The binder, a nanobody, covers a patch of helices and loops on photosystem II extrinsic protein V from Cyanothece sp. Exposed isoleucine, proline and tyrosine side chains give this surface a nonpolar character, with acidic residues and lysines close by.

Target sequence: AQLDATTRTVALNDQGKNITLSRRQVEDGQRLFNEACASCHAGGITKTNPSLDLSPETLALATPRRDSVAGLVDYMKDPTTYDGEDSIAEIHPSIKSADIYPKMRNLSEQDLTAIAGYILVQPKVQGEKWGGGKIYF

Starting nanobody: EVQLVESGGGLVQPGGSLTLSCAASGFTYPPDWMAWYRQAPGKKRELVAYISINGYTIYMKSVKGRFTISRDNAKNSVYLQMNSLRAEDTAVYYCAAFLYRDGDLYWGQGTLVTVSS

Predicted complex (target, then binder):
Amino acid sequence: AQLDATTRTVALNDQGKNITLSRRQVEDGQRLFNEACASCHAGGITKTNPSLDLSPETLALATPRRDSVAGLVDYMKDPTTYDGEDSIAEIHPSIKSADIYPKMRNLSEQDLTAIAGYILVQPKVQGEKWGGGKIYF
Amino acid sequence: EVQLVESGGGLVQPGGSLTLSCAASGFTYPPDWMAWYRQAPGKKRELVAYISINGYTIYMKSVKGRFTISRDNAKNSVYLQMNSLRAEDTAVYYCAAFLYRDGDLYWGQGTLVTVSS
């Protein structure tokens, strides 16, 4: 894998700031993603709603945008519908709903950052193999 | 073994109503959420509505105000009341249940709803 510093540099927020994740952060993110997320999101898909995958294009068009560390961390704390109008913490694992979704318990801010980093790195490593693809009309 | 069985589909005129039912069996624990999906010919299966174990509901935009999802946790059953039906609601409707502990999504066989004059 081509996991150099450029590959590990991802958007920190939606205001143009970047962050370069350490190799350790990406490795920790992979482990945590596999433990808490991969049952539905392996390969960047969304098993329960295939039209909304973890590709950069899908994340960028969410409201608020989810194509940054801050955007994904916010989602993992209190997830919303794609248009941002409603909380979905009752149906999507999160910090807010960790009482129902115990794999989310005890995930620190550092852990959420690592998961977000792993997600954002994958399209740079795997290209279009990350995510489910879209049907053109 | 887990089974989801839908019923209540049929032919109905535009503006009409139908109630879909889904009986779930074989679950040791209540599903974390249950949902209705639909699939029209030539289209991808799409989510219609979710209901959480606590009764919280989320609807796709085109059905808000016309459809109501409800759940009986004691029976592991979910219902979809469909009002003001339109031709574009024609689809096979599928009941689904999700168990977070296993990462498992279970599907019913589907029930056909046809909205036509």

All structures here are computer models, and every effect on binding is predicted from them rather than measured. Residues are numbered sequentially along each chain, not by an antibody scheme.

In the starting design, CDR1 places Asp32 against target Tyr101, while Trp33 lies against target Thr48 and Ile91 and hydrogen-bonds to the latter's backbone. In CDR2, Tyr50 meets target Ile91, Ile58 meets target Thr81, Asp86 and Ile88, and Ser52, Asn54 and Tyr56 surround target Glu90. In CDR3, Phe98 rests on target Cys40 and Thr48, and Tyr100 on target Pro93, Tyr101 and Lys103, with Gly103 and Leu105 beside target Lys47.

The first variant combines Tyr29Ser, Asn54Gly, Tyr56Phe and Asp102Asn, and predicted binding is about the same. Binder Phe56 leans on target Glu90 as the tyrosine did, but that carboxylate loses its hydrogen bonds from binder positions 54 and 52. Binder residue 29 has no lasting contact in either form, and Asn102 only grazes target Ser39. New framework contacts with target Ser51, Tyr136 and Phe137 may offset the losses. The starting design remains the incumbent, the best design so far.

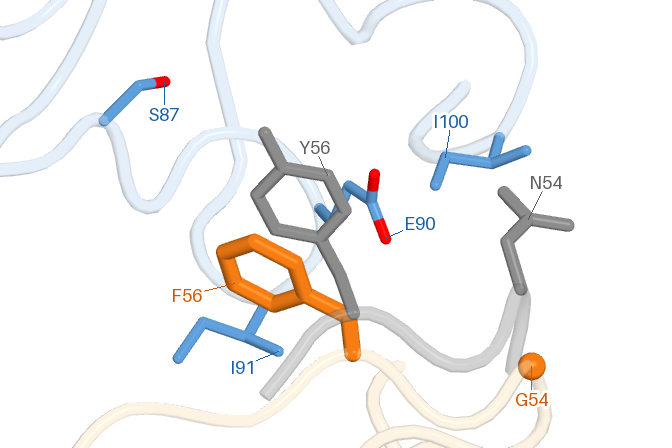
Tyr56Phe and Asn54Gly near target Ser87, Glu90 and Ile91, with old side chains in gray, new ones in orange and target residues in blue. In every panel, a dashed line is a polar contact in that particular model; the discussion ignores those that don't recur across predictions.

With Trp33Met, Ser52Phe, Gly103Gln and Leu105Gln, the nanobody is expected to be a far weaker binder. It cannot be placed reliably on the target, so its new contacts are unknown. The replaced residues engaged target Lys47, Thr48, Glu90 and Ile91, and neither methionine nor phenylalanine can donate the side-chain hydrogen bond of its predecessor. No single mutation can be blamed.

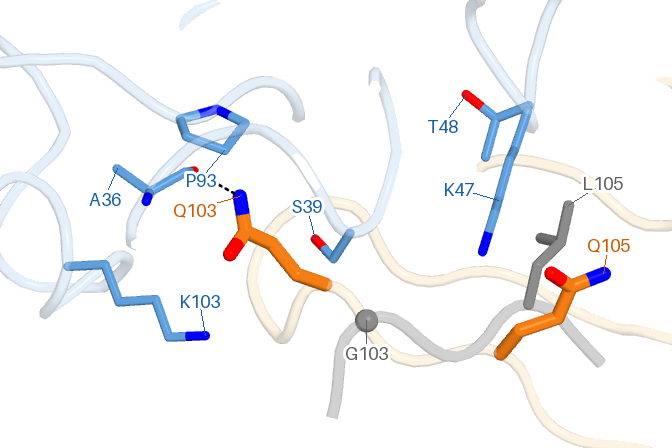
Gly103Gln and Leu105Gln with target Ser39, Lys47 and Thr48.

Trp33Ile, Asn54Gly, Tyr56Leu and Tyr100Gly together bring a large predicted loss. The model settles on no trustworthy arrangement. The binder gives up aromatic rings that covered target Thr48, Glu90, Ile91, Pro93 and Tyr101, along with a hydrogen bond to Glu90, and the smaller replacements plausibly bury too little surface.

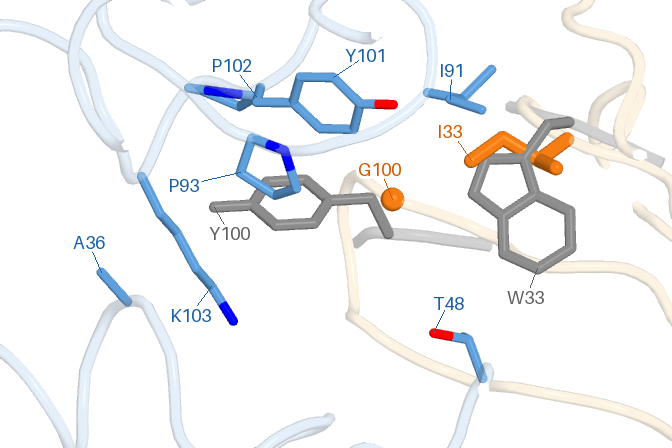
Tyr100Gly and Trp33Ile with target Thr48, Ile91, Pro93 and Tyr101.

Combining Trp33Ile, Asn54Gly and Tyr56Leu with Leu99Asp is predicted to weaken binding. Binder Leu99 had no stable contact to lose, and the variant's position on the target is again uncertain. Retaining binder Tyr100 may be why the loss is smaller than in the previous variant, although the two also differ at position 99.

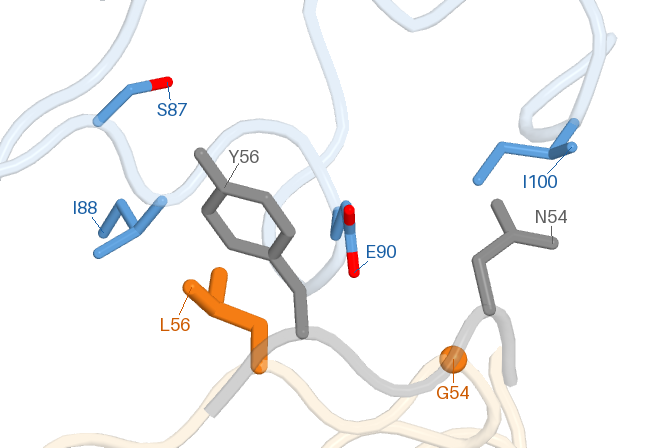
Tyr56Leu and Asn54Gly with target Ser87, Ile88 and Glu90.

Next come Tyr56Ser, Leu99His, Tyr100Ile and Arg101Tyr, and the modelled interaction gets stronger. Where binder Arg101 only brushed target Lys103, the new tyrosine lies along target Tyr101, Pro102 and Lys103 and hydrogen-bonds to the backbone of Tyr101 and Lys103. Binder Ile100 still covers target Pro93 and Tyr101, and its backbone now bonds to target Ser39. Binder Ser56 gives target Glu90 a hydrogen bond as Asn54 loses one, while His99 makes no persistent contact. The tyrosine is a likely contributor, but the gain belongs to the set, and all four mutations enter the new incumbent.

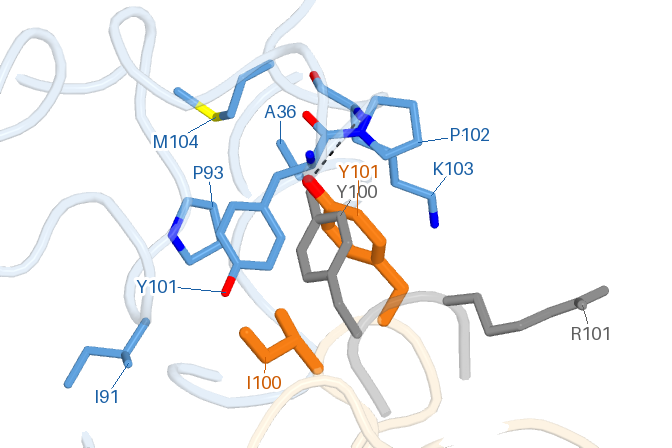
Tyr100Ile and Arg101Tyr with target Pro93, Tyr101, Pro102 and Lys103.

Tyr50Ile, on its own, is predicted to strengthen binding. Both side chains touch target Ile91, and a compact aliphatic group may fit against that isoleucine more easily than a phenol ring. Elsewhere, binder Tyr101 extends its contact to target Pro93, and binder Ser52 loses its hydrogen bond to target Glu90. Ile50 is carried forward.

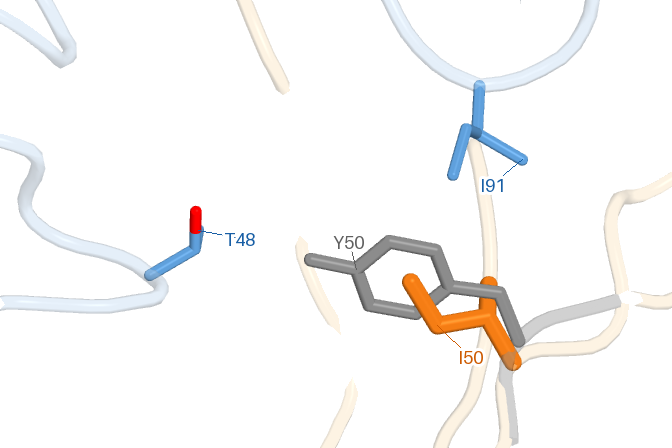
Tyr50Ile with target Thr48 and Ile91.

With Tyr101Met, predicted binding is weaker. The binder's tyrosine spanned target Pro93, Tyr101, Pro102 and Lys103, whereas methionine just skims Lys103 and makes neither hydrogen bond to the target backbone. Binder Phe98 and Ile100 also lose their links to target Cys40 and Ser39, respectively. A flexible nonpolar chain seems a poor substitute for a flat ring with a hydroxyl.

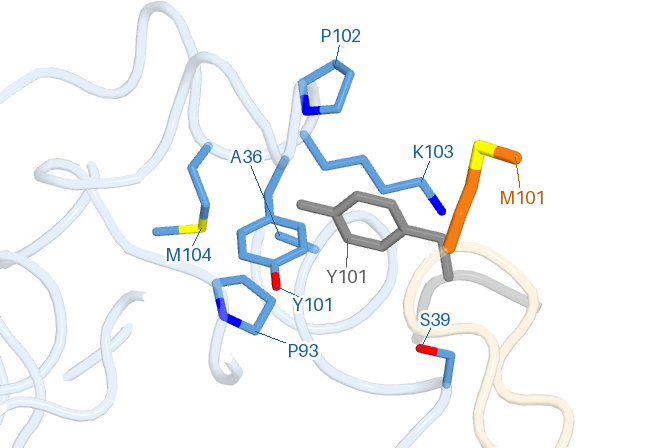
Tyr101Met with target Pro93, Tyr101, Pro102 and Lys103.

Ile53Ser leaves predicted binding essentially unchanged. Neither side chain holds a contact with the target, which probably explains why a switch from nonpolar to polar matters so little. Binder Lys61 comes to rest against target Asp83, but the incumbent stands.

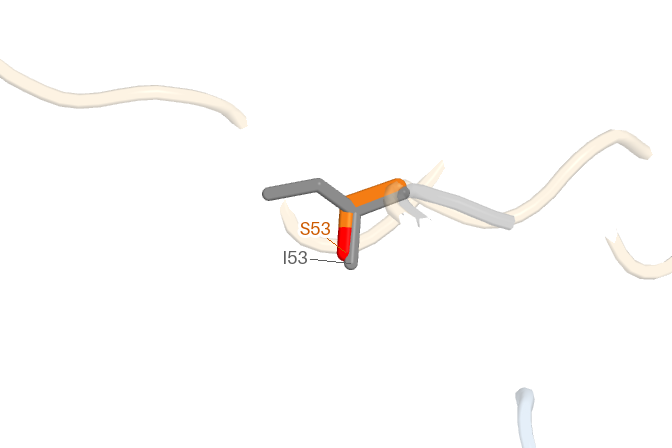
Ile53Ser, with no target residue near enough to be drawn.

Ser56Arg gives neither a predicted gain nor a loss. Arginine stays against target Glu90 but hydrogen-bonds to the backbone of target Ser87 instead, while binder Ser52 recovers its bond to Glu90. No salt bridge appears despite the opposite charges, and the result looks like an even exchange of polar contacts. Ser56 is kept.

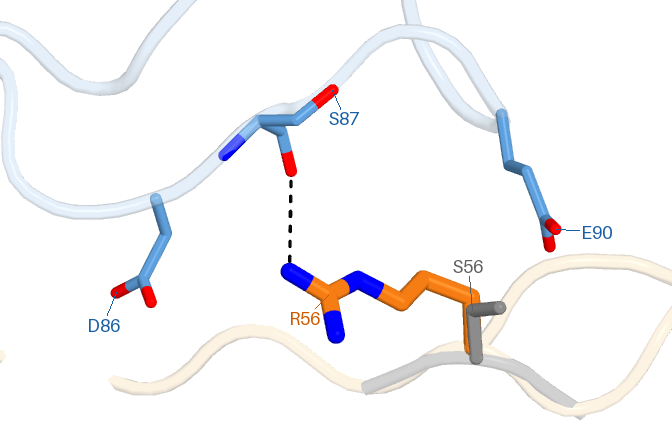
Ser56Arg with target Asp86, Ser87 and Glu90.

After Phe98Tyr, the modelled interaction is about as strong as before. The ring keeps its contact with target Thr48 but leaves target Cys40, and the added hydroxyl finds no hydrogen-bond partner on the target. The Cys40 contact therefore appears dispensable by itself. The incumbent retains Phe98.

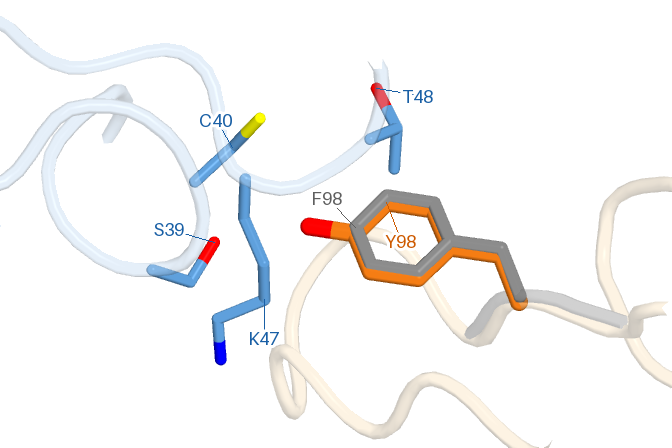
Phe98Tyr with target Ser39, Cys40, Lys47 and Thr48.

The Leu105Lys variant is expected to be a much weaker binder. Leucine lay against target Lys47 and Thr48, and lysine exchanges that packing for a hydrogen bond to the Lys47 backbone. Binder Trp33, Ser56 and Ile100 also lose their packing with target Ile91, Glu90 and Tyr101, respectively. Removing nonpolar contact while setting a positive charge beside a target lysine may unsettle the wider interface.

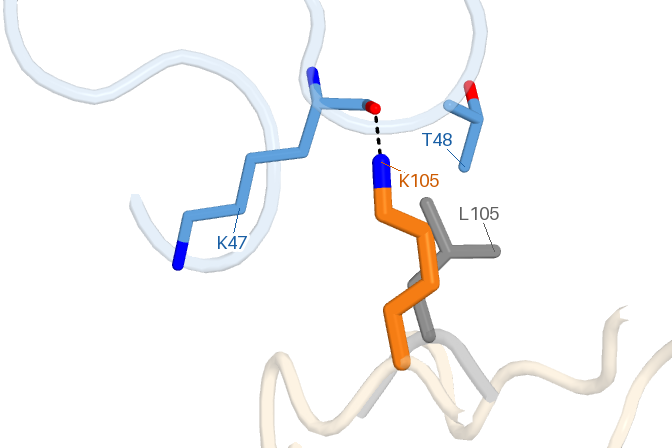
Leu105Lys with target Lys47 and Thr48.

Thr57Ala yields a slight predicted gain. Neither residue has a steady hold on the target, so any effect is presumably indirect. Binder Ser52 regains its hydrogen bond to target Glu90, perhaps through a small adjustment of CDR2, though the same bond returned with Ser56Arg to no net benefit. Ala57 joins the incumbent.

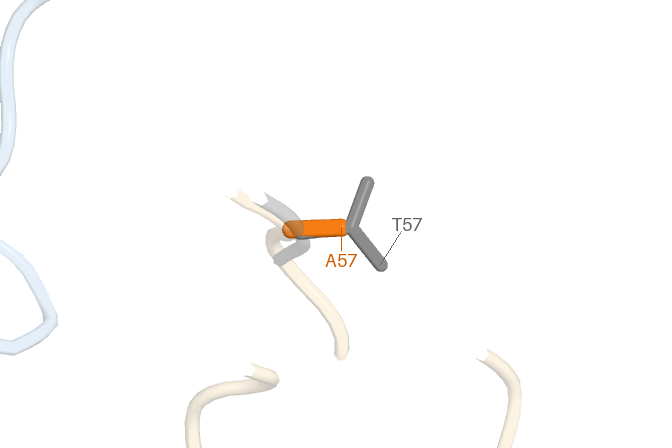
Thr57Ala, with no target residue close enough to appear.

Tyr101Asp is predicted to weaken binding. The aspartate reaches target Lys103 only through a backbone hydrogen bond, and the ring's broad contact with target Pro93 and Tyr101 through Lys103 is gone. As with methionine, the binder's neighbouring links to target Cys40 and Ser39 disappear. A negative charge near the target lysine apparently cannot make up for this.

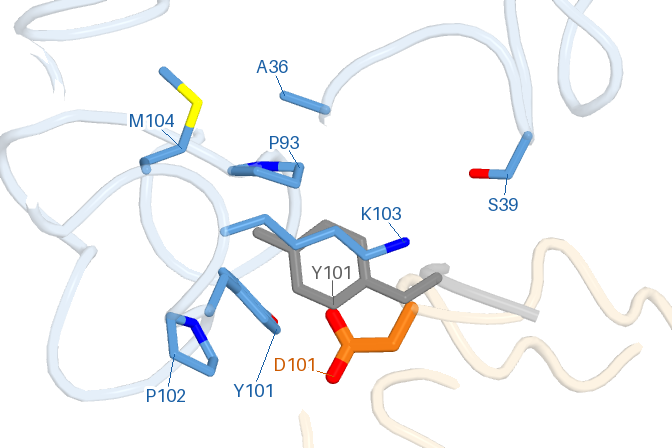
Tyr101Asp with target Ser39, Pro93, Tyr101, Pro102 and Lys103.

When Trp33Leu, Ile50Tyr, Asn54Gly and Ile100Phe are made together, predicted binding is far weaker. Binder Leu33 still touches target Ile91 but lacks the tryptophan's hydrogen bond and its reach to target Thr48. Binder Tyr50 adds a hydrogen bond to Thr48, and Phe100 adds target Ile91 to the contacts that isoleucine made. Position 54 gives up only glancing contacts, but binder Asp32 and Ser52 part from target Tyr101 and Glu90. Loss of the indole and reversal of the earlier gain at position 50 are both plausible causes, and this variant cannot separate them.

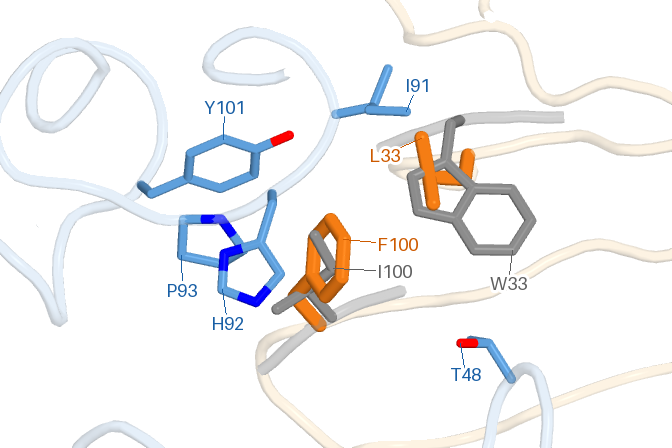
Ile100Phe and Trp33Leu with target Thr48, Ile91, Pro93 and Tyr101.

With Tyr101Glu, the modelled interaction gets weaker. Although longer than aspartate, glutamate likewise manages only a backbone hydrogen bond to target Lys103, with no salt bridge. The links to target Cys40 and Ser39 vanish once more, suggesting that the binder's tyrosine both covers its own patch and steadies the rest of CDR3.

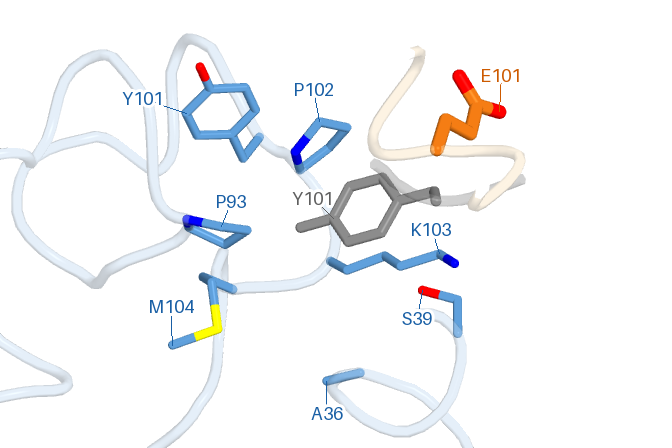
Tyr101Glu with target Ser39, Pro93, Tyr101, Pro102 and Lys103.

Asp32Met produces a large predicted loss. Methionine touches target Ile100 as well as target Tyr101, but the nanobody shifts on the surface. Binder Lys64 loses its salt bridge to target Asp86, and binder Ser56 and Phe98 no longer press against target Glu90 and Cys40. New contacts from binder Tyr37 and Asn54 do not compensate. The longer side chain may win its local contact at the expense of the overall fit.

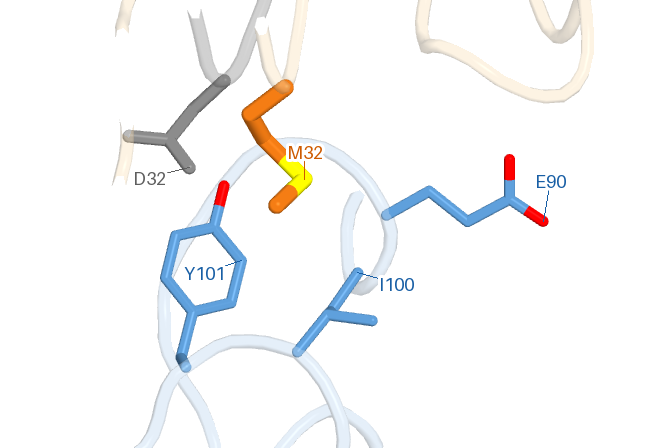
Asp32Met with target Glu90, Ile100 and Tyr101.

The best design overall carries Tyr50Ile, Tyr56Ser, Thr57Ala, Leu99His, Tyr100Ile and Arg101Tyr. It is expected to be a far stronger binder than the starting nanobody, and its interface is modelled with confidence.

Final sequence: EVQLVESGGGLVQPGGSLTLSCAASGFTYPPDWMAWYRQAPGKKRELVAIISINGSAIYMKSVKGRFTISRDNAKNSVYLQMNSLRAEDTAVYYCAAFHIYDGDLYWGQGTLVTVSS

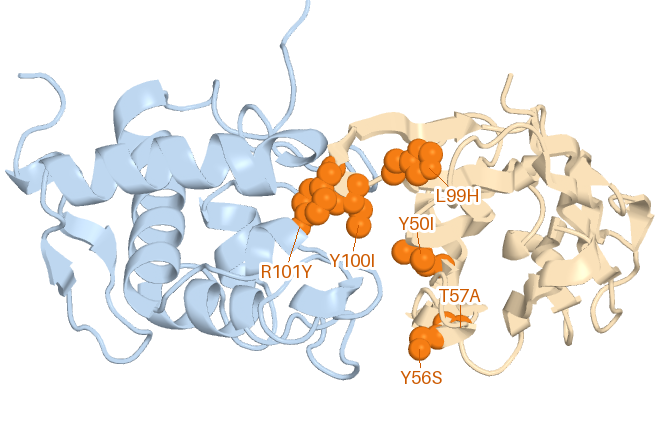
The whole final complex, with the target in pale blue, the binder in pale orange and side chains that differ from the start as orange spheres.

The predictions favor a binder that covers this target's nonpolar patches while hydrogen-bonding to its exposed backbone. Tyrosine at binder position 101 does both, over target Pro93 and Tyr101 through Lys103. Binder Trp33 appears to do the same at target Thr48 and Ile91, although it was only ever replaced alongside other residues. Aliphatic side chains are favored at binder position 50, against target Ile91, and at 105, beside target Thr48. Isoleucine fits at binder position 100, and either phenylalanine or tyrosine at 98. Around these, the favored design meets target Glu90 with Ser52 and Ser56, the backbone of target Thr48 with Tyr37, and target Asp83 and Asp86 with Lys61 and Lys64. Binder positions 53 and 56 tolerate change, and alanine has a slight predicted edge at 57.

The predictions argue against methionine or an acidic residue at binder position 101, lysine at 105, and methionine in place of Asp32. In these models, a charge placed near an opposite charge on the target brings no gain by itself, and an added hydrogen bond does not repay the loss of well-fitted packing.